# Mutating a minibinder against FliT

The target was the flagellar protein FliT from Paenibacillus, possibly just one domain of it. The site was a helical surface mixing aromatic and aliphatic side chains with charged ones.

Target sequence: MAQTYQQYVQGWVDDYLDLYNFAAQLGDTHWQQEIMHTLKNKDQHVQSLLQQQLWQLFDSVNRKMLELFEQMRATQNQAEKETIREQVWELKLIRVEIVRKINAQDYYAAGI

The starting binder, 86 residues long: MSIIEIFERLLAGLRSGRMSVPEVLHILRALLARGFPDSPEYRSALEVFEFEREVFGDEDPEEDREDAITLLRSLIFRSRLEAAAQ

In silico complex, binder last:
Amino acid sequence: MAQTYQQYVQGWVDDYLDLYNFAAQLGDTHWQQEIMHTLKNKDQHVQSLLQQQLWQLFDSVNRKMLELFEQMRATQNQAEKETIREQVWELKLIRVEIVRKINAQDYYAAGI
Amino acid sequence: MSIIEIFERLLAGLRSGRMSVPEVLHILRALLARGFPDSPEYRSALEVFEFEREVFGDEDPEEDREDAITLLRSLIFRSRLEAAAQ
């Protein structure tokens, strides 16, 4: 999971770097500039898609938590309530990690 | 004023300390009661946040504030995504 973003970016960037090197061999400065512009735009597009995926994962965790809270309210069994409470707590921790990844992606974008 | 602008003002209020979490929740509940926004995702997000406060109620006030900030960030993102899909 942690390497999915890097895998997408790496394959995509490698293809365009090969073209950039070829344009440099030809001495075509205009084409080099077009390739660099395309690389910058595609990197921004990939980061936008990753952020959308991370917020969608955040929403998915919230939907599961809501299901668990509804089950907690429906049961009379205290042992079952405690099990559900622990499951919700684990999802809270996963949600914290998702936000950390969103914030780290913002730092990565600012570093480029 | 659009719903996105309302959420952004609420977020700014939390970040600056001009607004408390109960004040933000009061406004979000009032908006939902009036059908704004009309989205099950907004209703679900607010309900989850309120259940969390109920179940884990002895939270650190700073953690509570950070969780409310995260809630508003998610609502703003969702609202912008929906607006872009128009």
């Amino acid at each position: 999971m942690a390497q999915t973003y890097q895998q997408y970016v790496q394959g995509w960037v490698d293809d365009y770097l090969d073209l950039y090197n070829f344009a440099a061999q030809l001495g075509d400065t205009h084409w080099q500039q077009e390739i660099m512009h395309t690389l910058k735009n595609k990197d921004q597009h990939v980061q936008s898609l990753l952020q959308q995926q991370l917020w969608q994962l955040f929403d998915s965790v919230n939907r599961k938590m809501l299901e668990l809270f509804e089950q907690m309210r429906a049961t009379q069994n205290q042992a079952e309530k405690e099990t559900i409470r622990e499951q919700v707590w684990e999802l809270k921790l996963i949600r914290v990690e998702i936000v950390r990844k969103i914030n780290a992606q913002d730092y990565y974008a600012a570093g480029i | 004023m659009s719903i996105i602008e309302i959420f952004e003002r609420l977020l700014a209020g939390l970040r600056s300390g001009r607004m408390s979490v109960p004040e933000v929740l009061h406004i979000l509940r009032a908006l939902l009661a009036r059908g704004f926004p009309d989205s099950p995702e907004y209703r679900s997000a607010l309900e989850v946040f309120e259940f969390e406060r109920e179940v884990f109620g002895d939270e650190d006030p700073e953690e509570d504030r950070e969780d409310a900030i995260t809630l508003l960030r998610s609502l703003i993102f969702r609202s912008r995504l929906e607006a872009a899909a128009q």

The binder met this surface with helices 3 and 4. Nothing was measured: the structures were predictions, and every judgment of binding was drawn from them. Each variant was built on, and compared with, the best design so far, the working design. Mutated positions always belong to the binder.

## S to Y at position 44, F to D at 51, F to Q at 56

The modelled interface deteriorated sharply, with no reliable placement of the binder. S44 had only grazed the target, but F51 had rested on FliT's L66, F69 and R73, and F56 on its R85, V88, W89 and K92. Losing these rings plausibly removed nonpolar packing.

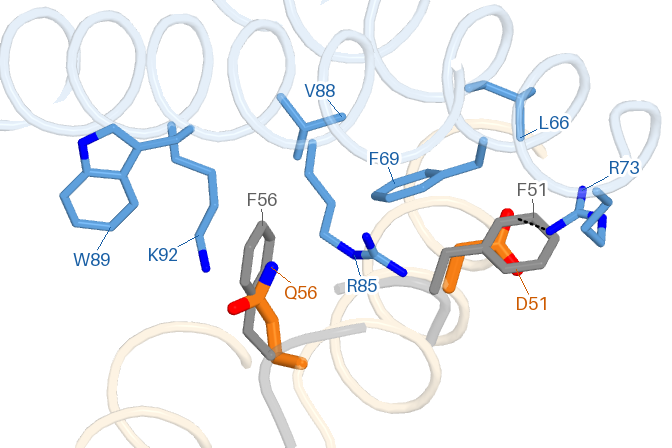
F to D at 51 and F to Q at 56 (old side chains gray, new orange) beside target residues including F69 and W89 (blue). The close-ups each come from a single predicted structure, whose polar contacts are dashed; some don't hold up in repeat predictions, and the text doesn't count them.

## E to K at position 52, F to Y at 77

This variant was far less likely to bind, by the model, and its pose was uncertain. E52 had formed salt bridges with target K92 and R95, which lysine might repel. F77 had lain against target Q52 and W55.

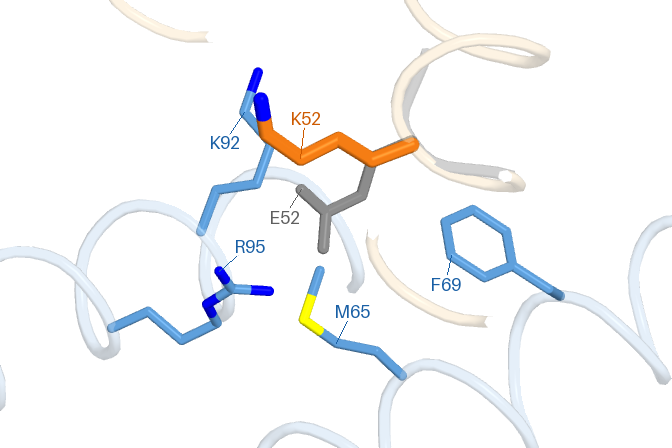
E to K at 52, with target K92 and R95.

## Y to S at position 42, S to N at 44, E to A at 82

The modelled interface improved, and this became the working design. In helix 3, N44 reached target L66 more fully than serine had, and binder E41 settled against target D59. Positions 42 and 82 made no consistent contact before or after, though an indirect contribution remained possible.

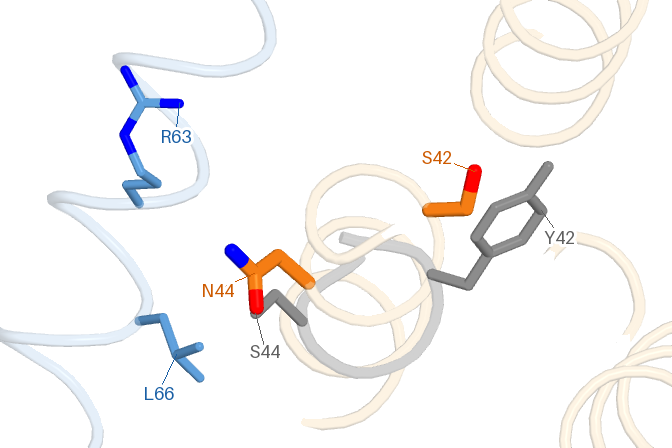
S to N at 44 and Y to S at 42, with target R63 and L66.

## V to W at position 48, F to S at 56

By the model, binding became much less likely, and no dependable pose emerged. V48 had nestled against target N62, M65 and L66, where tryptophan may have been too bulky. Serine also removed the ring at 56.

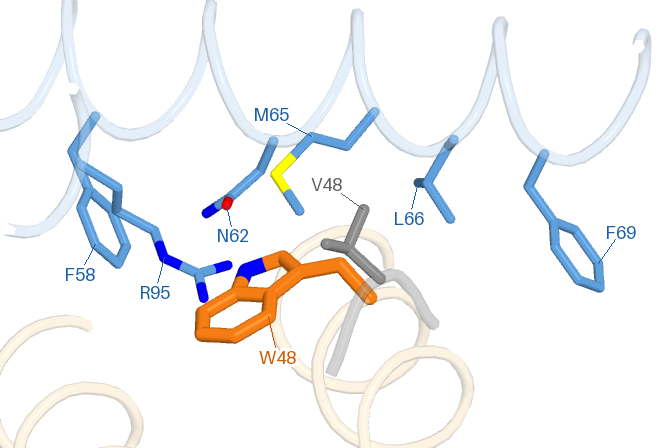
V to W at 48, with target N62, M65 and L66.

## F to D at position 56, E to W at 59

Here the modelled interface deteriorated. D56 gave up the packing on target R85, V88 and W89 and merely brushed K92. In the loop, tryptophan lost glutamate's faint contact with target R85 and W89, while binder V55 left R85.

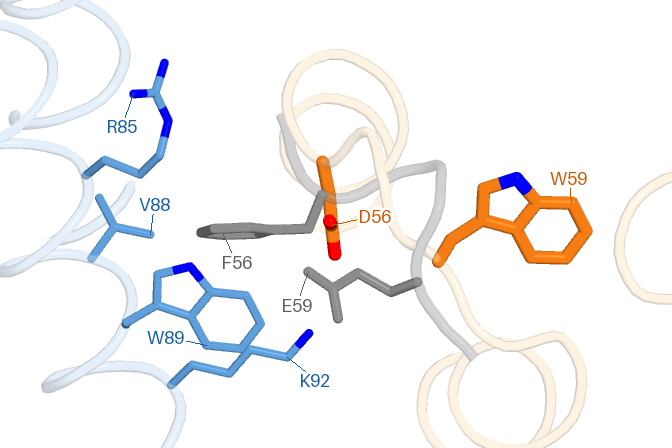
F to D at 56 and E to W at 59, with target R85, V88, W89 and K92.

## R to K at position 73, R to H at 78

These helix 4 mutations made binding more likely, by the model, and were carried forward. K73 kept arginine's packing on target W55, hydrogen bond to N103 and salt bridge with D106. H78 hydrogen-bonded to target D59, replacing a salt bridge. Binder T70 gained target V99 while binder S74 left F58, so the shorter side chains may have let the helix reseat.

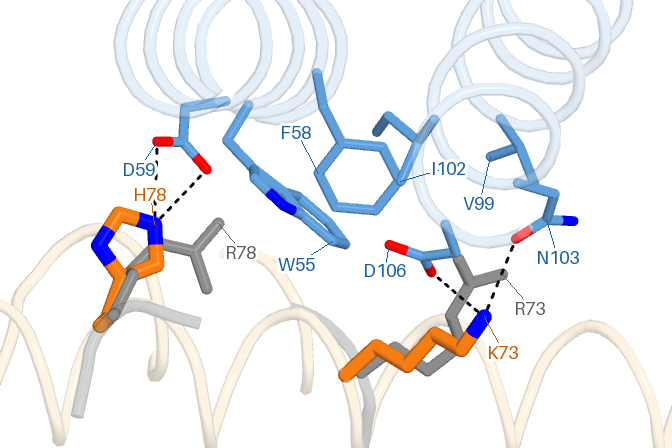
R to K at 73 and R to H at 78, with target W55, D59, N103 and D106.

## E to D at position 52, H to K at 78

The pair produced a poorer modelled interface. Aspartate, probably too short, held target K92 but lost M65 and R95, and binder E63 lost its salt bridge with K92. K78 paired with target D59, evidently without compensating.

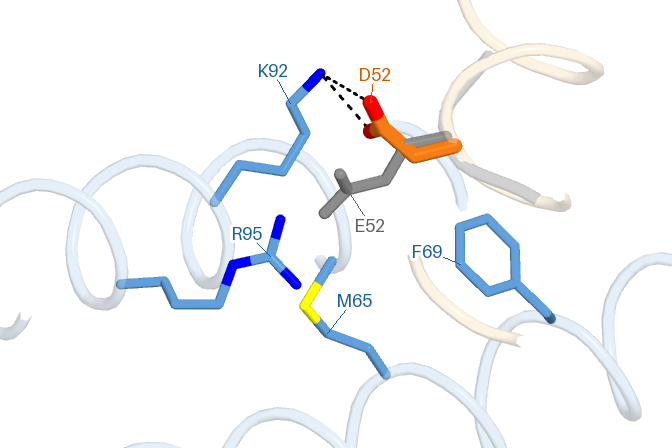
E to D at 52, with target M65, K92 and R95.

## E to K at position 52, E to V at 63, F to Y at 77

The modelled interface held roughly level, and the working design stayed. K52 sat near the like charge of target R95, V63 lost the bridge to target K92, and Y77 kept target W55 but not Q52. Binder E59 now paired with K92, perhaps cushioning the losses. The mutations at 52 and 77 had fared far worse earlier, so context seemed to matter.

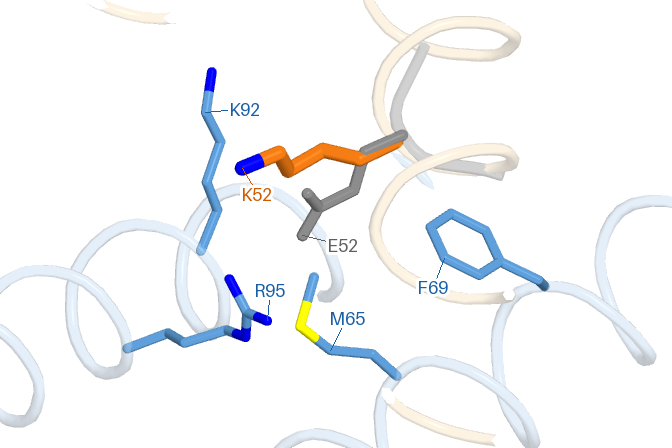
E to K at 52, with target M65, F69, K92 and R95.

## V to Y at position 48, F to W at 56, H to N at 78

A steep deterioration of the modelled interface followed. Y48 shifted from target N62 and L66 toward F69 and R95, W56 lost target R85 and W89, and N78 scarcely reached target D59. Binder E52 and E63 lost their bridges to target R95 and K92, respectively, suggesting that the larger rings disturbed their neighbors.

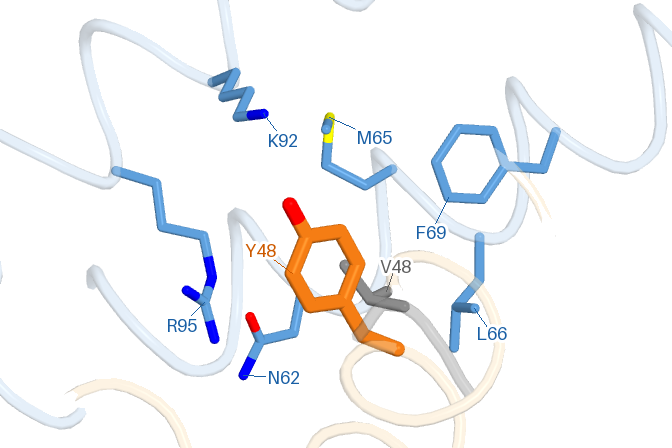
V to Y at 48, with target N62, M65, L66, F69 and R95.

## F to R at position 56, K to E at 73

The model made this variant much less likely to bind. R56 traded aromatic packing for a positive charge near target K92. E73 still lay on target W55 but lost N103 and D106, as might be expected of an acid facing an aspartate.

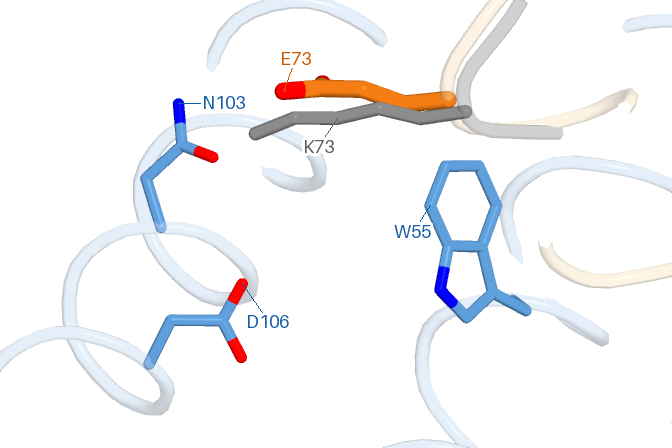
K to E at 73, with target W55, N103 and D106.

## F to D at position 51, D to N at 67

Predicted binding was essentially unchanged, and neither mutation was kept. D51 stayed against target F69 and added a salt bridge with target R73, while N67, in helix 4, gave up the bridge to target K92. Gain and loss may have cancelled.

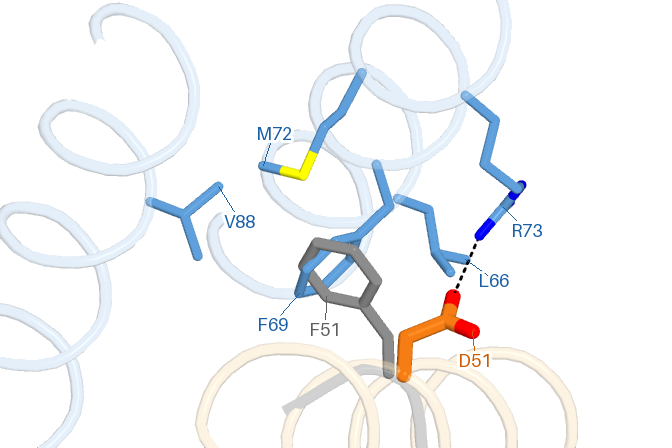
F to D at 51, with target F69 and R73.

## F to L at position 51, E to A at 66

With these the modelled interface improved, giving a new working design. Leucine lay against target F69 as phenylalanine had, and position 66 had no lasting contact either way. The contacts did not explain the gain.

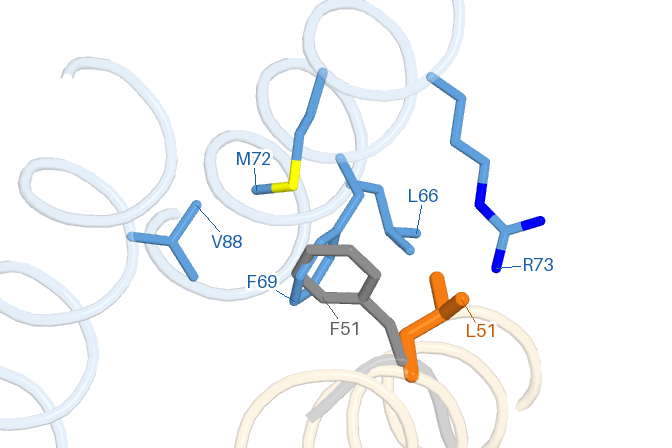
F to L at 51, with target L66, F69 and R73.

## E to D at position 41, E to D at 47

The likelihood of binding hardly moved, by the model, so the working design stood. D41 gained a salt bridge with target R63 but sat close to the like charge of D59. The shorter D47 nearly lost target L66.

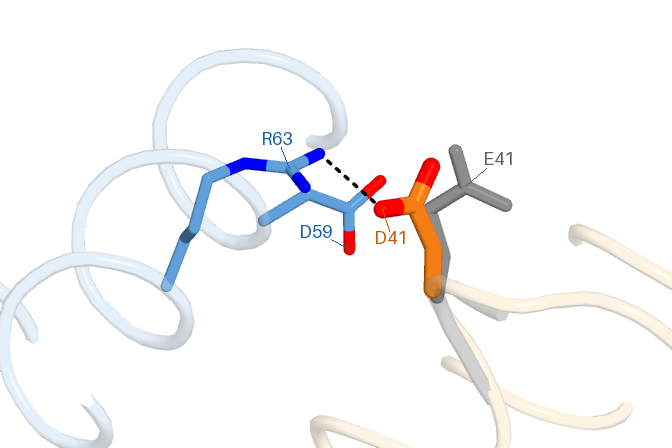
E to D at 41, with target D59 and R63.

## E to F at position 47, D to W at 67

The modelled interface deteriorated. F47 only skimmed target L66, where glutamate had packed. W67 reached target R95 and V99 but surrendered the salt bridge with K92, so added bulk apparently made a poor substitute.

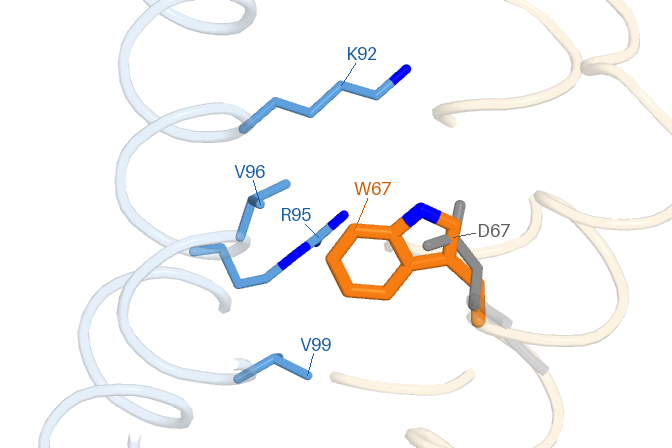
D to W at 67, with target K92, R95 and V99.

## L to F at position 51, F to S at 56

This variant was less likely to bind, by the model. F51 touched target R73 as well as F69, but S56 lost target R85, V88 and W89. Binder V55 also left target F69, and binder D67 lost target K92.

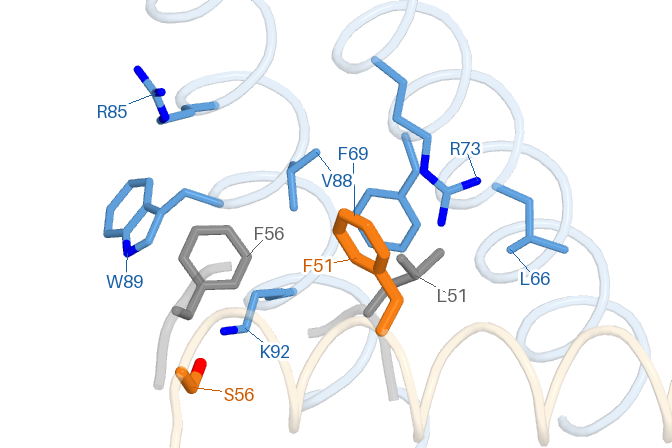
F to S at 56 and L to F at 51, with target F69, R85, V88 and W89.

## E to F at position 41, F to A at 56

The result was a weaker modelled interface. F41 stayed on target D59, whereas A56 made no stable contact, and binder D67 again lost target K92. The missing ring at 56 was the likelier cause.

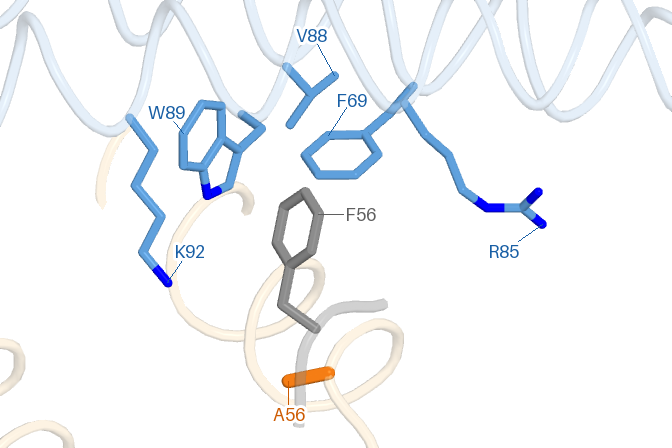
F to A at 56, with target R85, V88 and W89.

## N to M at position 44, F to M at 77

The modelled interface was about as good as before, and the mutations were dropped. M44 exchanged target L66 for D59, N62 and R63, while M77 kept target W55 but lost Q52. Both positions seemed to accommodate a flexible nonpolar chain.

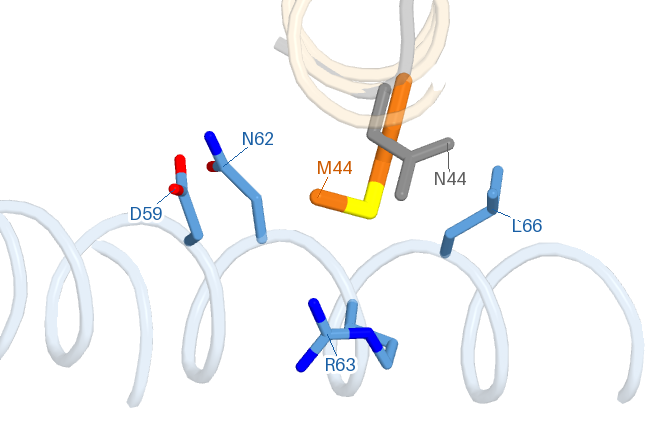
N to M at 44, with target D59, N62, R63 and L66.

## E to P at position 41, G to P at 57, S to A at 79

By the model, binding was about equally likely, leaving the working design in place. P41 still touched target D59, suggesting that glutamate was dispensable there. Position 57, in the loop, and position 79, in helix 4, remained without steady contact.

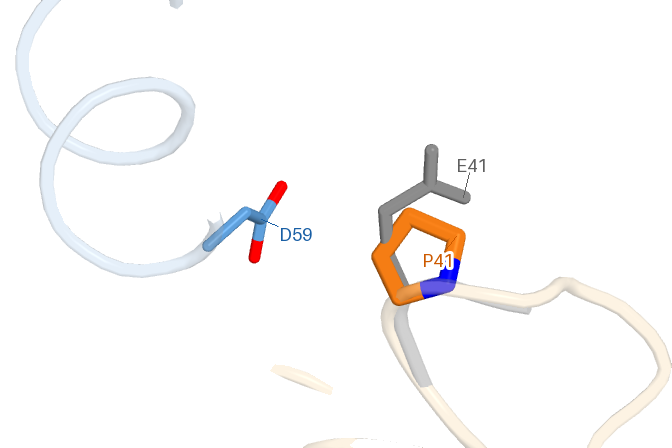
E to P at 41, with target D59.

## The final design and what FliT wants

The best design carried S42, N44, L51, A66, K73, H78 and A82. It was far more likely to bind than the start, by the model, and its interface was confidently predicted.

Final sequence: MSIIEIFERLLAGLRSGRMSVPEVLHILRALLARGFPDSPESRNALEVFELEREVFGDEDPEEDRADAITLLKSLIFHSRLAAAAQ

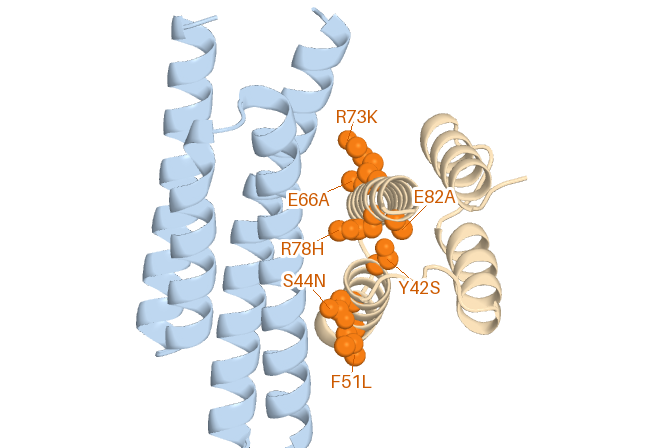
The final complex, with the target pale blue, the binder pale orange and side chains changed from the start as orange spheres.

Since mutations always came in groups, preferences at single positions were inferences. On helix 3, the predictions favored phenylalanine at 56 against target R85, V88 and W89; every variant replacing it fared worse. They also favored a compact valine at 48 against target M65 and L66, and leucine at 51 with valine at 55 against target F69.

Around this packing, they favored acids at binder 52, 63 and 67 facing target K92 and R95, although some losses were tolerated. On helix 4, they favored lysine at 73 reaching target N103 and D106, histidine at 78 beside target D59, and a largely nonpolar side chain at 77 on target W55. Binder positions 41 and 44 appeared permissive.

The changes to avoid, by the model, were large rings at 48 or 67, any of the tested replacements for F56, a shortened acid at 52, and a negative charge at 73.